Mutating a nanobody against a HIT family hydrolase

The target is a HIT family hydrolase from Actinomycetes: MPTTPPTELDCPFCKIAARGEEDTREVFRTESVVAFFPPEPATLGHTLLIPRTHARDIWDVSPDLASELGRATVTLAGAVRRAMRPDGLNVIQSNGAAATQTVMHLHVHVVPRWKGDAVGRIWPPETHYSEDDKDDAWEALRREFRS

The starting nanobody, numbered sequentially rather than by an antibody scheme, is: DVQLVESGGGLVQAGGSLRLSCAASGFPVSDATMYWGRQAPGKGREWVSDITKRGDKTYYASSVKGRFTISRDNAKNTLYLQMNNLKPEDTALYYCVKFNPIRYHGYEFVWGQGTQVTVSS

Predicted structure:
């Protein structure tokens, strides 16, 4: 059982979850989640959603808490759509530094999008992976689901 | 650059008092929530007290409430911790801490180097 909850000043999102922060633009909170704006939004209406119980990333979160986050994401996305009337919306969860996770407390970005916004494209140009490489990756992943 | 420099620690007998100072540079102390944290030997870092950006609310860990008082002087850009009725269990390295926004999607705590407080029984 590797998980020990961070203490007091180990995690800034735990601080926000516990008592909030004067300058954080909090949108709502429940017993299990908190939603607030990041200090510099990617688009107007960009909102972070976090569990109030510390979980580092997707490999650390409990199934029950993940379910609460999923429901809250739908509610938040609906509110963002109505309030901001974007052309589209991304839901992004980055796990690990290579995926650009900066705060090691799991958070979901709800990011309203407009044609031509500063976020731009999130997918790379065509990657040209060989059929053999794709087949190898496919079989390796399928093995993880075999009993 | 954000810098936090603590001073005022020392050796004191139980029941005594100390006042810690934290000289901040690179930002006004009134622009951020500021904290005192501490780390006792062999233990993790622990929250002691904080003061809000506006300075109108202060909070304390239950172990120090009624004995410690956090304050700041905006003109001197300095955070203080008045520690009264000190106990041996208050022995620790005391840190000044800033709640600091970073980049587009992150926050961090920025810690000073600390000042040692040792309470003898």
């Amino acid at each position: 059982m590797p998980t020990t909850p961070p203490t007091e000043l180990d995690c800034p999102f735990c601080k926000i979850a516990a008592r909030g922060e004067e300058d954080t633009r909090e949108v709502f909170r429940t017993e299990s989640v908190v939603a607030f704006f990041p200090p510099e939004p990617a688009t107007l209406g960009h909102t972070l959603l976090i569990p109030r119980t510390h979980a580092r990333d997707i490999w650390d979160v409990s199934p029950d808490l993940a379910s609460e986050l999923g429901r809250a994401t739908v509610t938040l996305a609906g509110a963002v759509r109505r309030a901001m009337r974007p052309d589209g919306l991304n839901v992004i969860q980055s796990n690990g530094a290579a995926a650009t996770q900066t705060v090691m407390h799991l958070h979901v970005h709800v990011v309203p999008r407009w044609k031509g916004d500063a976020v731009g494209r999130i997918w790379p140009p065509e990657t040209h992976y060989s059929e053999d490489d794709k087949d190898d990756a496919w079989e390796a992943l399928r093995r993880e689901f075999r009993s | 650059d954000v810098q936090l420099v603590e001073s005022g620690g020392g050796l004191v007998q139980a029941g005594g008092s100390l006042r810690l100072s934290c000289a901040a540079s690179g930002f006004p102390v009134s622009d951020a929530t500021m904290y005192w944290g501490r780390q006792a030997p062999g233990k993790g870092r622990e929250w002691v007290s904080d003061i809000t950006k506006r300075g109108d609310k202060t909070y304390y860990a239950s172990s120090v409430k009624g004995r410690f008082t956090i304050s700041r002087d905006n003109a001197k850009n300095t955070l203080y911790l008045q520690m009264n009725n000190l106990k041996p269990e208050d022995t620790a390295l005391y840190y000044c801490v800033k709640f600091n926004p970073i980049r587009y999607h992150g926050y961090e705590f920025v810690w000073g180097q600390g000042t040692q407080v040792t309470v003898s029984s």

Every structure, gain, loss and neutral result described here comes from computation, not measurement.

Round 1 makes the mutation D50W in the binder's CDR2, and it is computed to be favorable. The starting design has no reliable placement on the target, whereas the mutant does. Trp50 only grazes target Lys15, so its own contact does little to explain the gain. This design becomes the template, the best so far, on which further mutations are made.

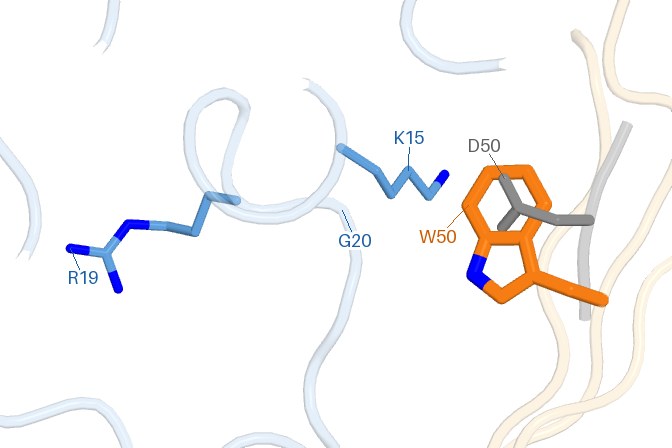
D50W near target Lys15, Arg19 and Gly20, with the old side chain gray, the new one orange and target residues blue. Only one of the repeated predictions is pictured each time, with dashes for its possible hydrogen bonds; the discussion ignores those that don't recur across predictions.

Round 2 combines the reversal W50D with F99W in CDR3, and the modelled interaction is essentially unchanged. Asp50 forms a salt bridge with target Arg19. Trp99, like the phenylalanine before it, rests against target Pro12, Ile16 and Glu21, while binder Tyr59 loses its hydrogen bond to target Glu22. Gains and losses may cancel, and the template stays.

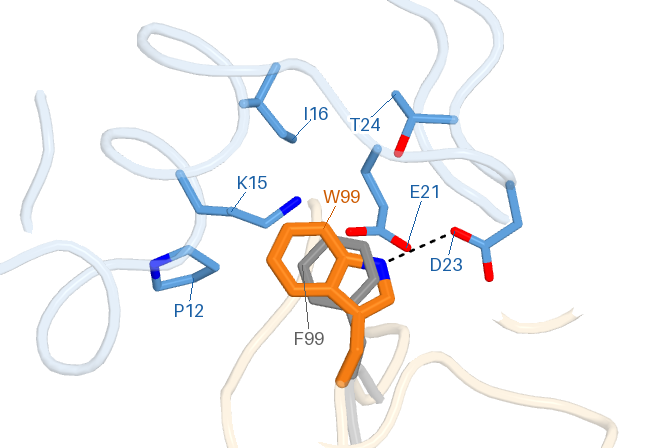
F99W among target Pro12, Lys15, Ile16 and Glu21.

In round 3, I102V and R103K in CDR3 give a predicted loss. In the template, Ile102 lightly brushes target Pro39, Thr102 and Val103, while Arg103 holds target Glu40 through a salt bridge and a backbone hydrogen bond. Both mutations are conservative, yet the mutant cannot be placed reliably and is dropped. Lysine may keep arginine's charge without reproducing its geometry.

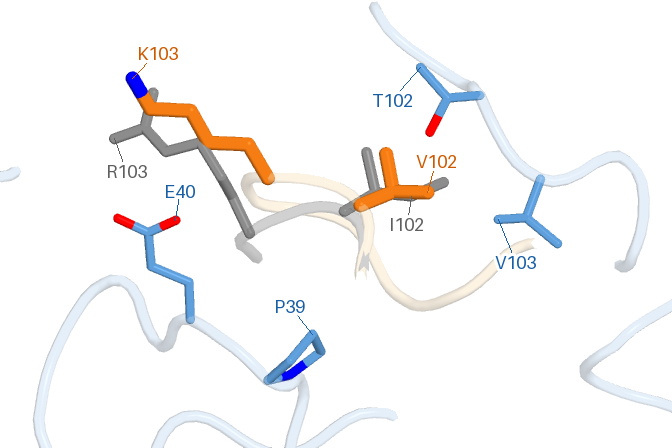
I102V and R103K beside target Pro39, Glu40, Thr102 and Val103.

Round 4 pairs R103K with Y104M and is strongly disfavored by the calculation. The template's Arg103 and Tyr104 both bond to the backbone of target Glu40, and the mutant has no well-defined binding mode. R103K is shared with the previous round, but neither round isolates it. The template is retained.

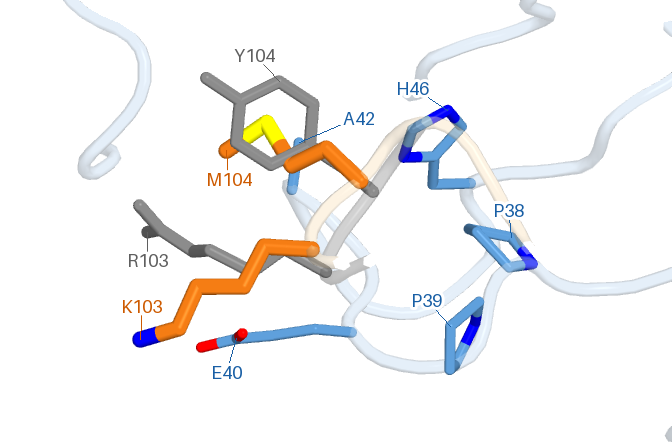
R103K and Y104M near target Pro38, Pro39, Glu40, Ala42 and His46.

With G55R in CDR2, round 5, the modelled interaction gets weaker. Gly55 has no lasting contact with the target, and the mutant's placement is uncertain, so contacts offer no explanation. Glycine may allow a loop shape that arginine resists, and it remains in the template.

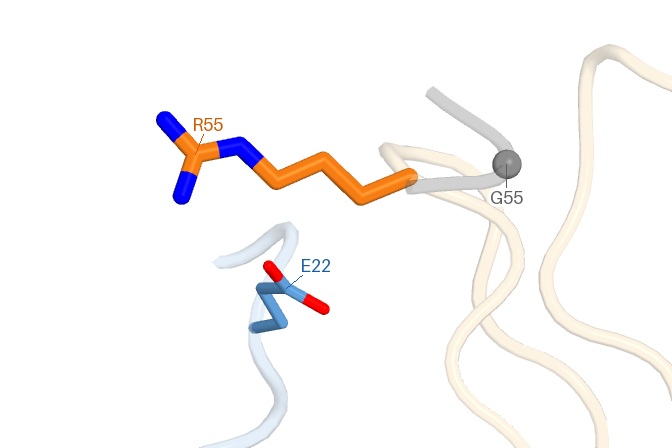
G55R beside target Glu22.

Round 6 tries H105F alone in CDR3, for a large predicted loss. His105 lies against target Thr102 and hydrogen-bonds to it. A phenyl ring cannot make that bond, which may be why the mutant finds no convincing position. The template keeps histidine.

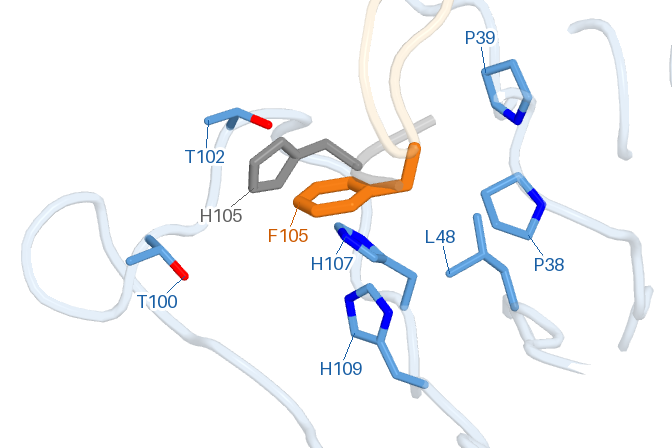
H105F with target Pro38, Pro39, Thr102 and His109.

Round 7 combines H105F with Y35D in CDR1, and the calculation favors the pair. The binder shifts on the target. Where Tyr35 touched target Lys15 and hydrogen-bonded to Glu21, Asp35 touches target Leu9 and forms a salt bridge with Arg19. Phe105 sits away from target Thr102, among Pro38, Ala42, His46 and His109, surroundings that suit an aromatic ring. Since H105F alone is unfavorable, Asp35 probably supports an orientation that brings this site within reach. Both mutations enter the template.

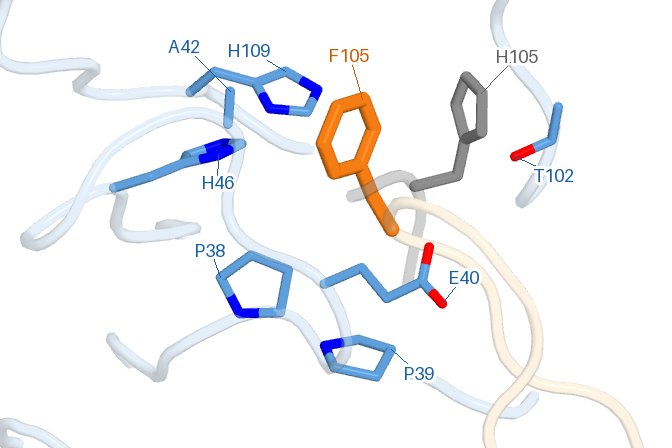
H105F with target Pro38, Ala42, His46, Thr102 and His109.

Round 8 brings a predicted gain from W50D and F99L. Trp50 merely leaned on target Arg19, whereas Asp50 pairs its charge with both Arg19 and Lys15, despite the target's acidic Glu8 nearby. Binder Asp35 moves its salt bridge to Lys15. Leu99 gives up phenylalanine's contacts with target Lys15 and Asp23 but keeps the nonpolar ones with Pro12 and Ile16. Better charge pairing is a plausible cause, though the two mutations are not separated. Both are carried forward.

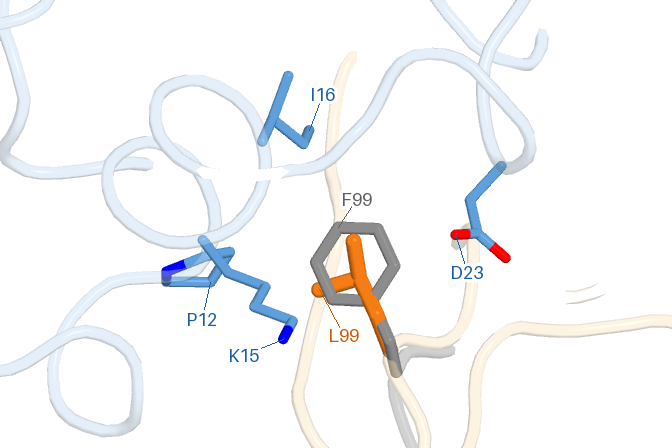
F99L among target Pro12, Lys15, Ile16 and Asp23.

Round 9, G55R with D56G in CDR2, is computed to be very unfavorable. Locally the chemistry looks attractive: Arg55 forms a salt bridge with target Glu22, and Gly56 removes a negative charge near that same glutamate. However, binder Lys53 loses its hold on Glu22, and Thr33 its backbone hydrogen bond with target Asp23. The new ion pair may come at the expense of how the loops sit. Neither mutation is adopted here.

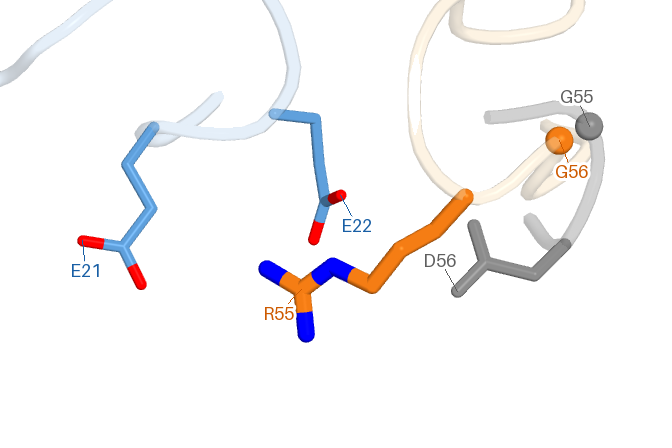
G55R and D56G near target Glu21 and Glu22, with the old binder laid onto the new pose.

In round 10, D56G accompanies T33S in CDR1, and the modelled interaction gets much stronger. Thr33 bonded to target Asp23, while the smaller Ser33 hydrogen-bonds to both Asp23 and Lys15. Gly56 makes no lasting contact, but presumably relieves repulsion from target Glu22. The binder shifts, so that its Thr52 meets target Arg19 and Glu22 and its Lys53 pairs backbones with Glu22, although its Asp50 loses the bridge to Lys15. The gain belongs to the pair, and both join the template.

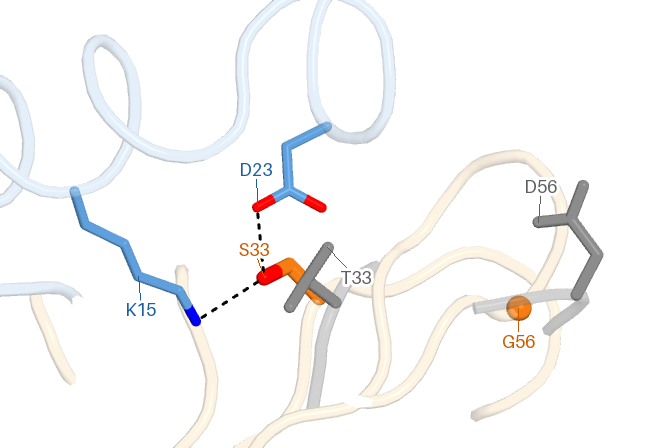
T33S and D56G with target Lys15 and Asp23, the old binder superimposed on the new pose.

Round 11 introduces D35Y in CDR1 and P101S in CDR3, and the predicted loss is large. Ser101 still touches target Pro39, as proline did. Tyr35 lies against target Lys15 but cannot replace aspartate's salt bridge, and binder Ser33 also loses its bond to that lysine. This points toward position 35, though losing proline's stiffness could contribute. The template stands.

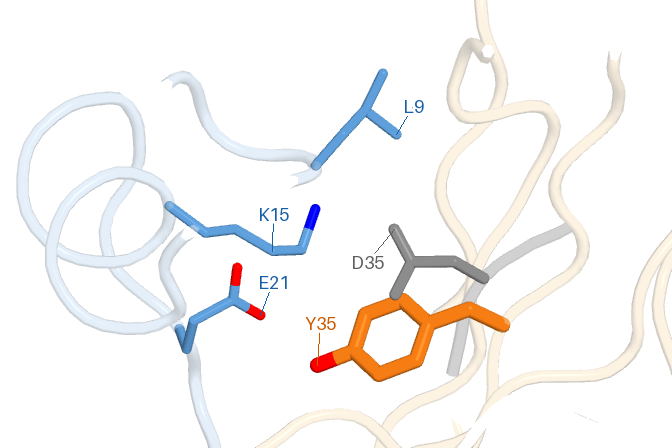
D35Y beside target Leu9, Lys15 and Glu21.

The mutations of round 12, D50N in CDR2 and Y104K in CDR3, are heavily disfavored by the calculation. Neutral Asn50 stays against target Arg19 without the salt bridge. Lys104 trades tyrosine's packing against target Thr100 and Thr102 for backbone hydrogen bonding with Glu40. The binder shifts, and its Ser33 parts from target Lys15 and Asp23. Either mutation could be responsible, and both are discarded.

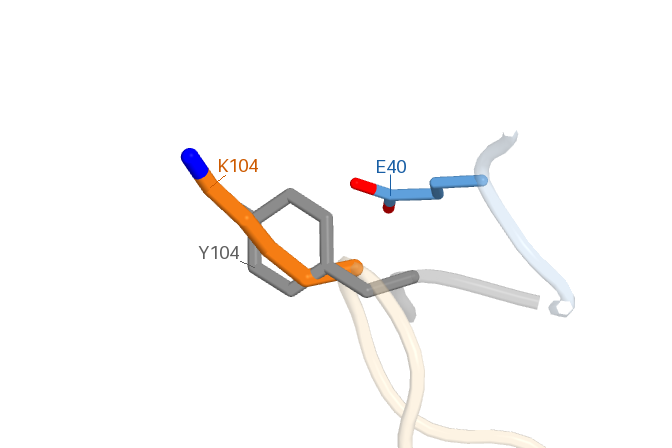
Y104K beside target Glu40, with the old binder laid onto the new pose.

Round 13 tests R103M and Y104D in CDR3, with little predicted change. Met103 loses the backbone hydrogen bond that Arg103 made with target Thr102, while Asp104 still touches Thr102 but no longer Thr100. Tolerance of such different side chains suggests that these contacts contribute little in the present orientation. The template is unaltered.

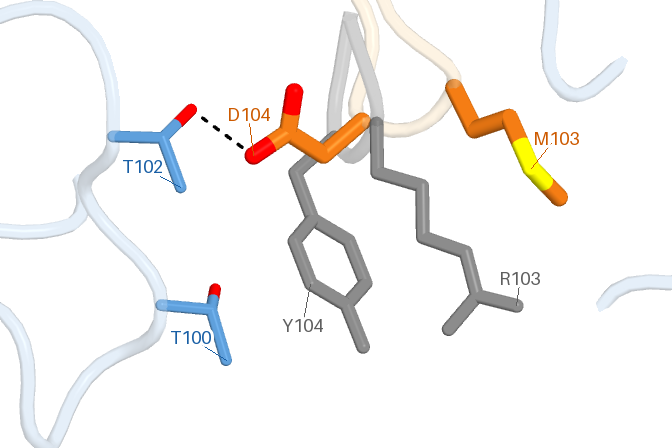
R103M and Y104D near target Thr100 and Thr102.

In round 14, T52F in CDR2 and Y107F in CDR3 make the modelled interaction much weaker. Thr52 fits against target Arg19, Glu22 and Asp23, and Tyr107 covers target Pro12, Ile16 and Pro39. The mutant has no dependable placement and is set aside. A bulky ring may crowd the charged surface at position 52, but the missing hydroxyl at 107 cannot be excluded.

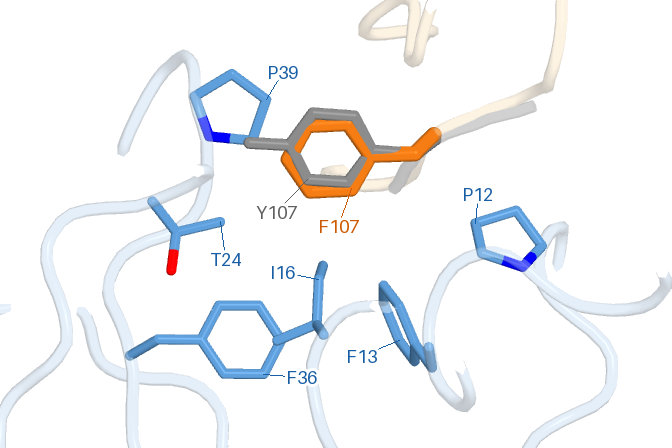
Y107F among target Pro12, Phe13, Ile16 and Pro39.

Round 15 makes the reversals S33T and F105H, which are computed to be strongly unfavorable. Thr33 bonds to target Asp23 but not Lys15, and binder Lys53 and Arg54 lose their backbone pairing with target Glu22. His105 retains target His109 but not Pro38, Ala42 or His46. Both regions appear to loosen, and the template keeps Ser33 and Phe105.

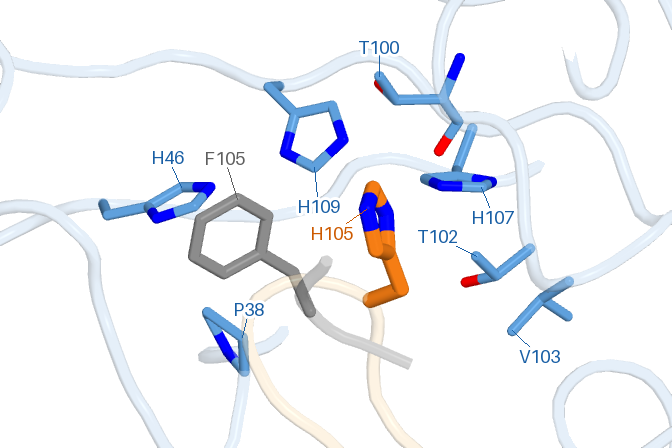
F105H with target Pro38, His46, Thr102 and His109.

The best design is that of round 10, carrying T33S, Y35D, D56G, F99L and H105F, with the original Asp50 restored. It shows a large predicted gain over the start and a confidently modelled interface.

Its sequence is: DVQLVESGGGLVQAGGSLRLSCAASGFPVSDASMDWGRQAPGKGREWVSDITKRGGKTYYASSVKGRFTISRDNAKNTLYLQMNNLKPEDTALYYCVKLNPIRYFGYEFVWGQGTQVTVSS

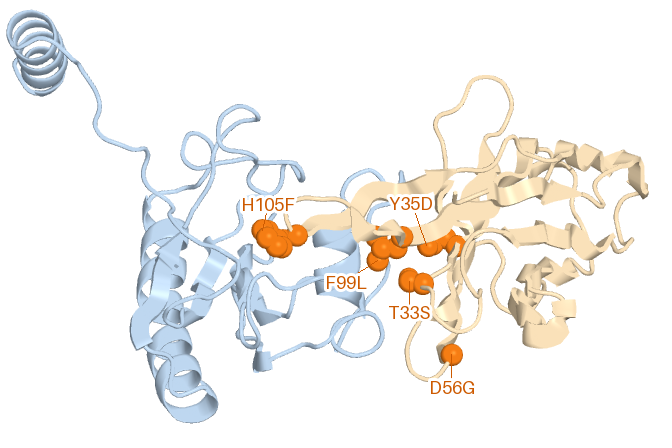
The final complex, with the target pale blue, the binder pale orange and the side chains that differ from the start as orange spheres.

Against this target, the predictions favor aspartates at binder positions 35 and 50, facing Lys15 and Arg19 on a target helix, and a small serine at 33 that reaches target Lys15 and Asp23. They favor a compact CDR2, with Thr52 and glycines at 55 and 56. In that loop the backbone at 53 and 54 pairs with target Glu22, which binder Lys57 and Tyr59 also engage.

The favored nonpolar contacts place binder Leu99 and Tyr107 over target Pro12 and Ile16, while the unmutated Trp47, Phe109 and Trp111 gather around target Leu9. Binder Phe105 suits the site at target Pro38, Ala42, His46 and His109, but is favored only in designs that also carry Asp35. Positions 103 and 104 tolerate some change. The calculations argue against arginine at 55 and, on the evidence of paired mutations only, against a bulky residue at 52 or the removal of either aspartate from the finished interface.